# Designing a nanobody against a methionine–tRNA ligase domain

The target is the tRNA-binding domain of methionine–tRNA ligase from Xanthomonas axonopodis pv. citri. The site spans several strands and neighbouring loops, mixing hydrophobic patches with polar and charged groups.

Target sequence: DFAKLDLRIGKVLACEFVEGSDKLLRFELDAGELGTRQIFSGIRASYREPETLVGRSVVFIANLAPRKMRFGISEGMILSAGFDGGALALLDADSGAQPGMPVR

Starting nanobody: EVQLVESGGGLVQAGGSLRLSCAASGFTFDLYSDGWYRQAPGKQRVVVASINADGRKMYPDSVKGRFTISRDNAKNTVYLQMNSLKPEDTAVYYCAKRAIDYDRRVHWGQGTQVTVSS

Folding the sequences together gives this model.
Amino acid sequence: DFAKLDLRIGKVLACEFVEGSDKLLRFELDAGELGTRQIFSGIRASYREPETLVGRSVVFIANLAPRKMRFGISEGMILSAGFDGGALALLDADSGAQPGMPVR
Amino acid sequence: EVQLVESGGGLVQAGGSLRLSCAASGFTFDLYSDGWYRQAPGKQRVVVASINADGRKMYPDSVKGRFTISRDNAKNTVYLQMNSLKPEDTAVYYCAKRAIDYDRRVHWGQGTQVTVSS
């Protein structure tokens, strides 16, 4: 068994293409009491206008070990839905969601 | 043991500037994410600047171009330069510091009041 996942709401403060990568977007999330989080996500093919994601609430895994990547440190994983080989969709949150809110 | 102390708040006229400082002690890691937050009465505490472990800075649109976060690692101090202040910037300002680890614990200062008069 893996450790219990800590799922949280993060509000997108910034989202941009990663120079030198054809797969990654860089997110900066407001995670409330958890502070801000930088997360690299491989959903670039599905979100070709990343600036439109700013202000959106997403669901992320907050208790993963930091990953040192060539492009910087990634501090979580943003959840998306999708079938193998298909387009990915981020999960939206209802209007009551706030940064850092636990997801159960 | 871990402490963050904010200073530099006060009363300032609209259009003026203030520089906030956040002196940190008791931290044992080499990599941190630092931020400044503010909380107006009756409102949630919201981020107004961050600088991550990679040195990337982020500002929400409401303060972009007016606020600048900086970090002096030799002095264990994080700064917020606030220019062109507006009455809506009135709030208690908090610094926050988080080590890059599994712990996810964010350390908060006690806050410093900034009041911008019209």

All structures and binding effects here are computed predictions, not experimental observations. Numbering is sequential along each chain, rather than by an antibody scheme. Replacements are made in the binding loops CDR2 and CDR3 of the running best, initially the starting nanobody, and carry forward only when the mutant outperforms it.

Mutant 1 combines R98D, I100L and V106L. Binder R98 forms a salt bridge with target E75 and hydrogen-bonds to the target's L34 and T36 backbone; I100 rests on target P66, I73 and E75, and V106 on target L34. The mutant underperforms badly in silico and has no reliable pose. An aspartate facing target E75 may turn attraction into repulsion, though that replacement is not isolated.

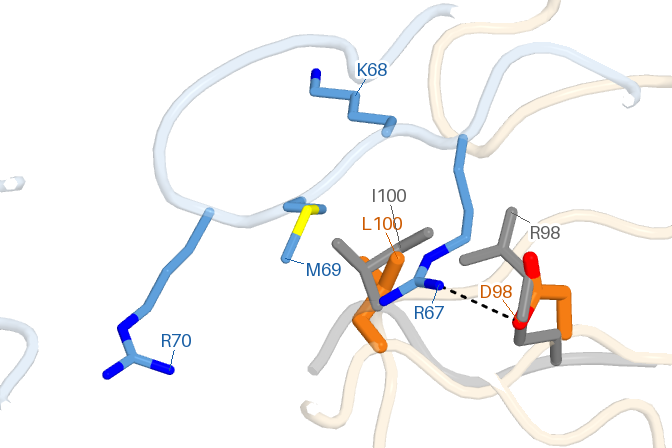
I100L and R98D near target R67, K68 and R70, with the old binder overlaid on the new pose (old side chains gray, new orange, target blue). Each close-up shows one of several predicted models, with close polar atoms joined by dashes; the description keeps to bonds found in a majority of the models.

Mutant 2 carries D101L and V106W. Binder D101 grazes target P66, while V106 lies against target L34. In silico, it underperforms by a wide margin. The leucine still only brushes P66, while the tryptophan covers target L34 and G35 and bonds to the L34 backbone. Binder I100 loses target E75 and binder R104 loses target N63, so accommodating the ring may displace CDR3.

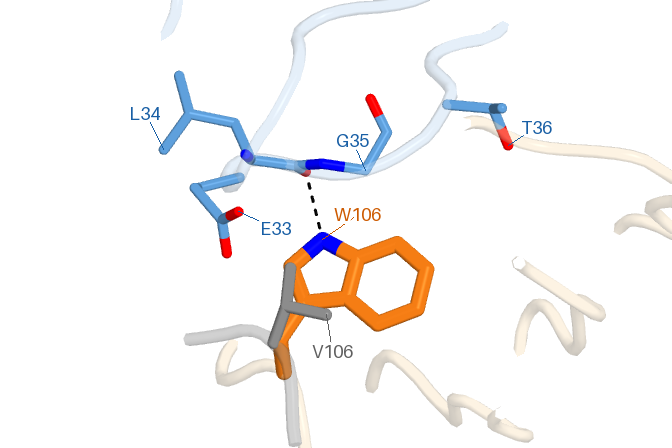
V106W beside target E33, L34, G35 and T36.

Mutant 3 brings N52S, I100R and V106R. Binder N52 hydrogen-bonds to target Q38; the other two cover hydrophobic spots around target P66 and L34. It greatly underperforms in silico, with no dependable placement. Serine may be too short for the bond, and arginines may be costly to bury.

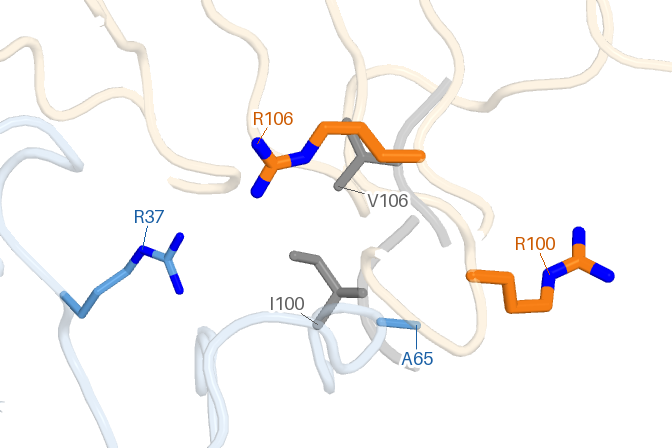
I100R and V106R near target R37 and A65, with the old binder overlaid on the new pose.

Mutant 4 introduces S50H, M58Y and I100F. Binder S50 sits against target T36, M58 against target L13 and E28, and I100 beside target P66. It underperforms severely in silico, and its pose is uncertain. The added rings could crowd a close-fitting interface.

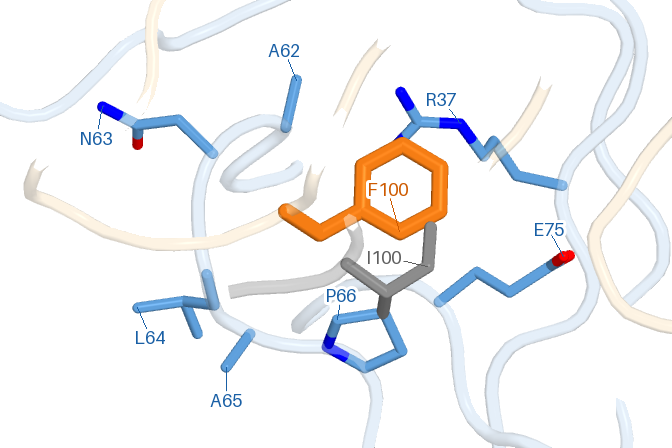
I100F near target R37, P66 and E75, with the old binder overlaid on the new pose.

Mutant 5 pairs Y102E with R104Q. Binder Y102 touches target L64 and A65; R104 forms a salt bridge with target D6 but lies near the target's positive R8 and R37. The pair underperforms in silico. The glutamate retains only target A65, and the glutamine leans on target R37. Losing the salt bridge may outweigh any relief from repulsion.

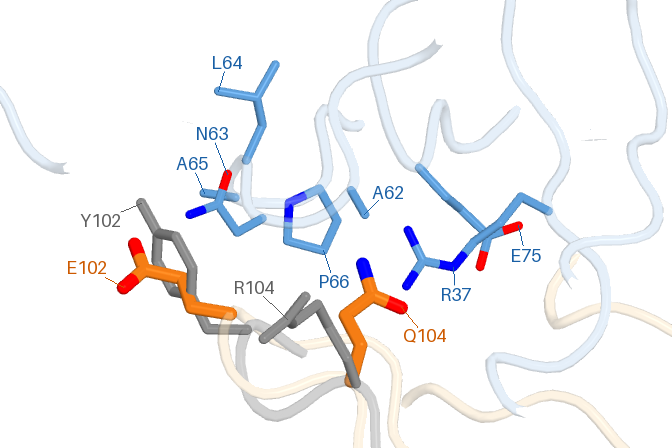
R104Q and Y102E beside target R37, L64 and A65.

Mutant 6 contains D54T, I100R and D101V. Binder D54 hydrogen-bonds to target Q38 and the target's I73 backbone, while I100 and D101 adjoin target P66. It heavily underperforms in silico, and no clear pose emerges. Removing the carboxylate at 54 or charging position 100 could be responsible.

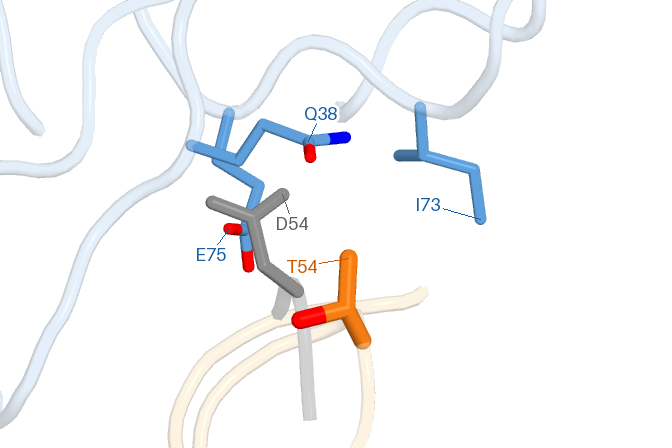
D54T near target Q38, I73 and E75, with the old binder overlaid on the new pose.

Mutant 7 joins N52S and R56D. Binder N52 bonds to target Q38, and R56 lies against target R26 despite their shared charge. In silico the mutant underperforms sharply, without a convincing pose. Reversing a seemingly unfavorable charge does not suffice here, perhaps because both shorter side chains give up useful reach.

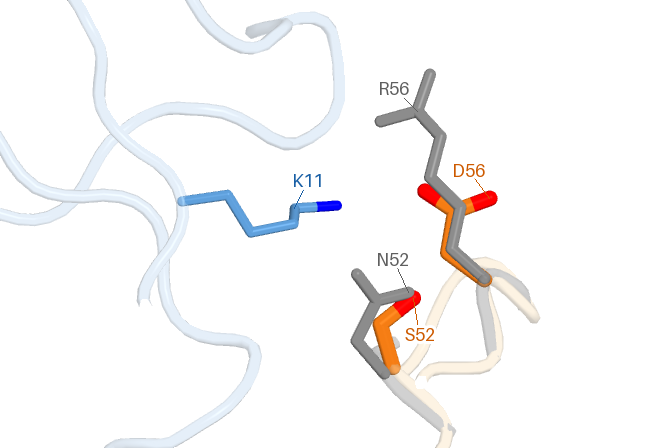
R56D and N52S with target K11, the old binder overlaid on the new pose.

Mutant 8 makes I100Y, Y102I and R104T, where the old residues meet target P66, A65 and D6, respectively, among others. It underperforms in silico. The tyrosine adds a hydrogen bond to target E75, the isoleucine meets target N63, and the threonine touches target L34, A62 and N63. A ring can therefore fit at 100, but these contacts may not repay the lost salt bridge.

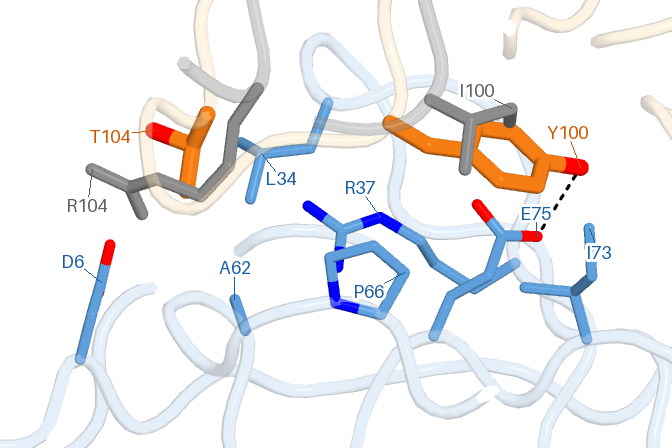
R104T and I100Y among target D6, L34, P66 and E75.

Mutant 9 makes I100V, D103P and R104H. Binder I100 touches target P66, I73 and E75, D103 has no consistent partner, and R104 pairs with target D6. It outperforms in silico and becomes the running best. The valine keeps target P66, and the proline's backbone bonds to target R37. The histidine hydrogen-bonds to target D6 while nestling against target L34, A62 and N63. Plausibly, proline steadies the loop while largely neutral histidine avoids repelling the target's arginines.

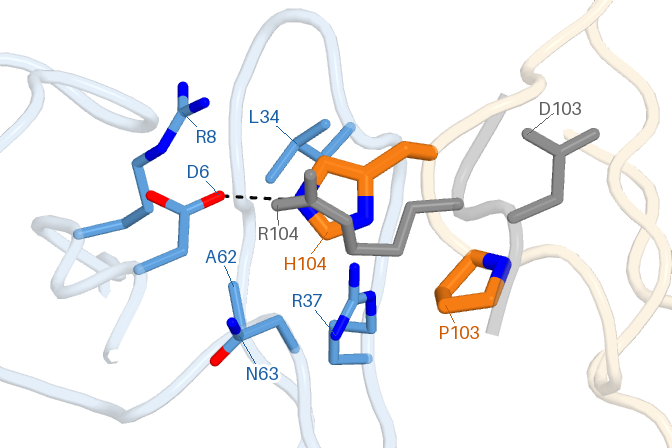
R104H and D103P among target D6, R8, L34 and R37.

Mutant 10 applies P103D and H104R, restoring the original residues at positions now bonded to target R37 and D6. It underperforms the running best in silico. The aspartate finds no lasting contact, and the arginine reaches target L64 and E75 but lies against positive target R37. Because binder V100 stays, this supports the proline and histidine as a pair, without separating them.

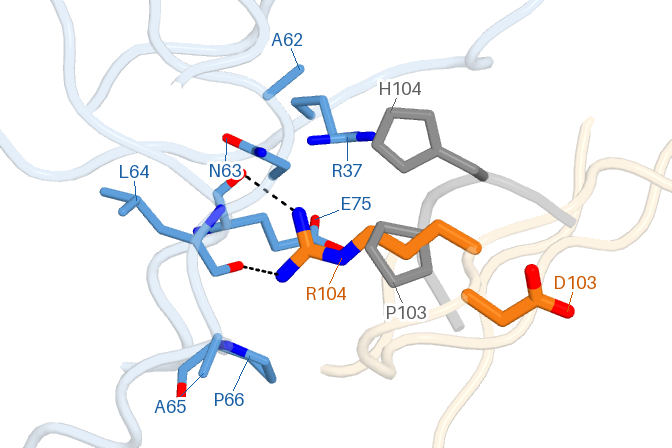
H104R and P103D beside target R37, L64 and E75.

Mutant 11 carries D54E and M58A. Binder D54 engages target Q38, G72 and I73, while M58 spans target L13 and E28. In silico it outperforms the running best and takes its place. The glutamate preserves the hydrogen bonds, the alanine keeps target L13, and binder P60 also reaches that leucine. A smaller residue at 58 may let this face settle closer, although binder P103 and H104 lose their bonds to target R37 and D6.

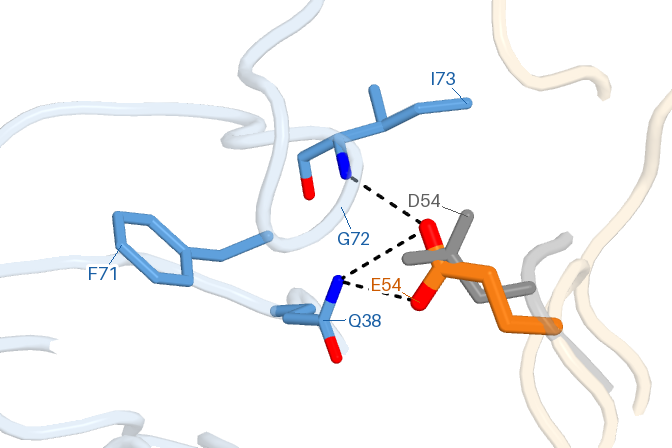
D54E beside target Q38, F71, G72 and I73.

Mutant 12 combines R56E and A58W. Binder R56 now forms a salt bridge with target E16 beside target R26, and A58 touches target L13. The combination greatly underperforms in silico and cannot be placed reliably. Glutamate may repel target E16, and tryptophan may overfill the space at 58.

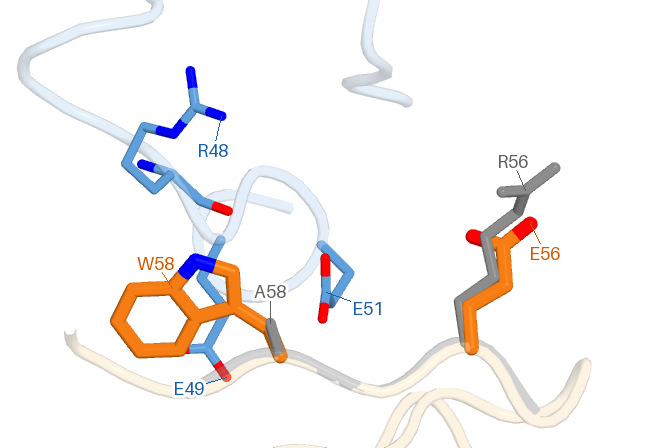
A58W and R56E near target R48, E49 and E51, with the old binder overlaid on the new pose.

Mutant 13 introduces E54D, K57P and Y102E. Binder E54 bonds to target Q38 and I73, K57 lacks a regular partner, and Y102 lies along target N63 to A65. It slightly outperforms in silico, becoming the running best. The aspartate keeps the bonds and regains target G72, while binder N52 gains a bond to target E28. Neither P57 nor E102 of the binder holds a steady contact, so the small gain may reflect a better-seated CDR2.

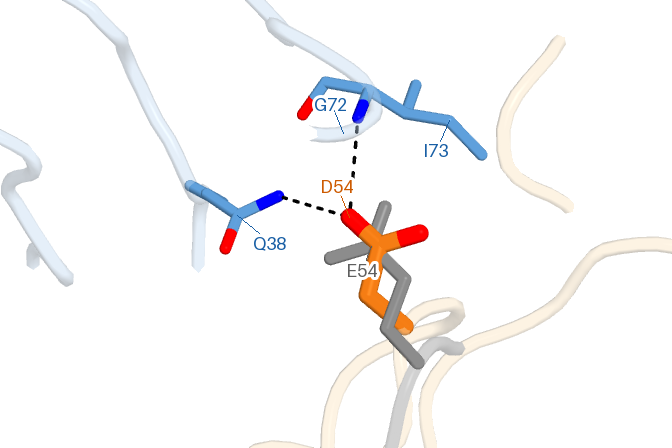
E54D beside target Q38, G72 and I73.

Mutant 14 brings S50L, A58Y and R98E. Binder S50 meets target T36, A58 meets target L13 and E28, and R98 pairs with target E75. In silico it underperforms drastically, leaving no trustworthy pose. Crowding and repulsion from target E75 are both plausible, echoing mutants 4 and 1.

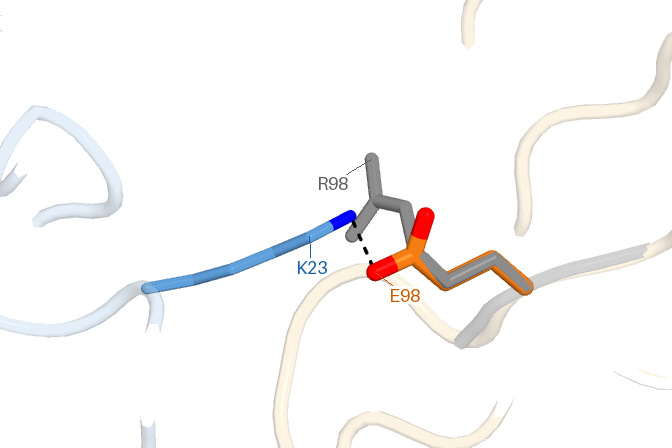
R98E with target K23, the old binder overlaid on the new pose.

Mutant 15 pairs S50H with H104I. Binder S50 rests on target T36, while H104 bonds to target D6 and touches target L34 and N63. It underperforms markedly in silico, by a large margin. The new histidine bonds to target T36, but the isoleucine keeps only target L34. Binder Q44, V47 and N52 lose contacts with target Q98, L13 and E28, respectively, suggesting that the nanobody shifts.

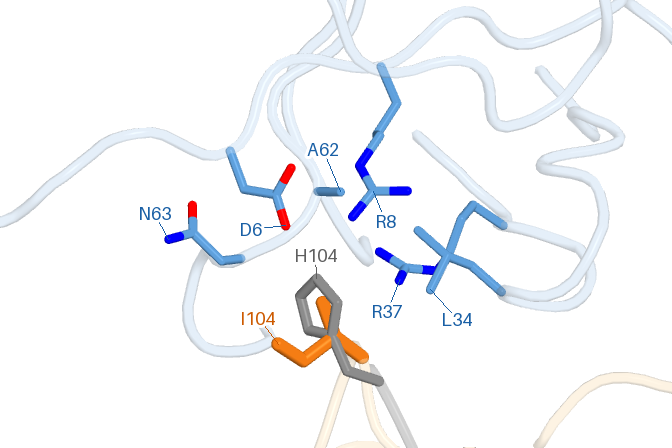
H104I among target D6, L34, R37 and N63.

Mutant 16 contains A53W, D54N and P103G. Binder A53 skims target I73, D54 bonds to target Q38 and I73, and P103 bonds to target R37. It severely underperforms in silico. The tryptophan covers target G72 and I73, but the asparagine and glycine disengage, and binder H104 loses target D6. Extra packing apparently cannot offset lost hydrogen bonds and a possibly looser loop.

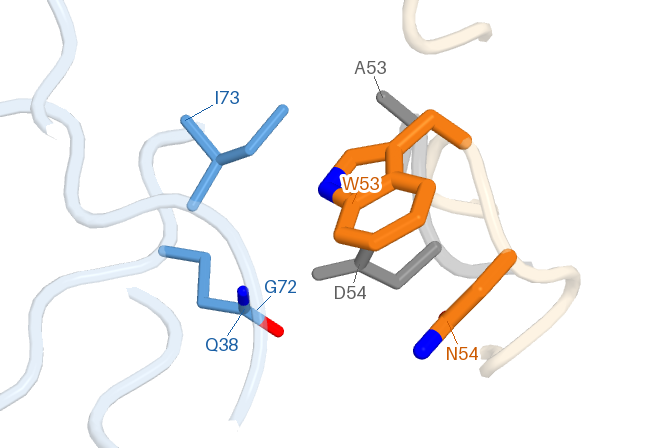
D54N and A53W beside target Q38, G72 and I73.

The overall best is mutant 13, which far outperforms the starting nanobody in silico and has a confidently predicted interface. It carries K57P, M58A, I100V, Y102E, D103P and R104H.

Final sequence: EVQLVESGGGLVQAGGSLRLSCAASGFTFDLYSDGWYRQAPGKQRVVVASINADGRPAYPDSVKGRFTISRDNAKNTVYLQMNSLKPEDTAVYYCAKRAVDEPHRVHWGQGTQVTVSS

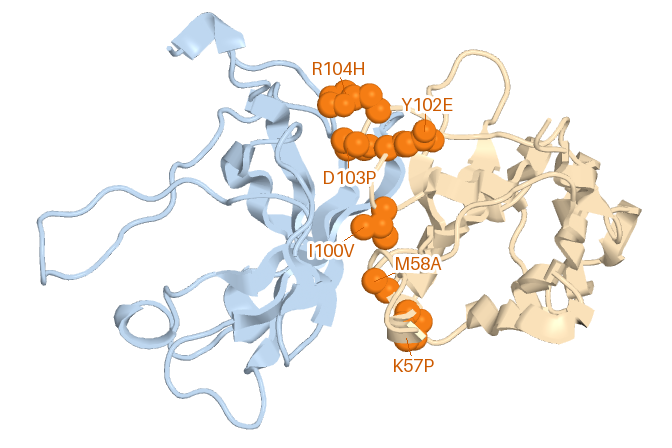
The final complex, with the target pale blue, the binder pale orange and side chains that differ from the start as orange spheres.

In CDR2, the predictions favor asparagine at 52 and an acid at 54 to engage target Q38, with R56 retained. They favor small side chains at 50 and 58, facing target T36 and L13. The unchanged framework adds contacts, including binder V47 on target L13 and binder R45 paired with target E33.

In CDR3, they favor arginine at 98 opposite target E75, compact hydrophobic residues at 100 and 106 against target P66 and L34, and proline with histidine at 103 and 104 beside target R37 and D6. They disfavor acids at 56 or 98, bulk at 50 or 106, aromatic rings at 58 and arginine at 100. Since every mutant combines replacements, these preferences for individual positions remain inferences.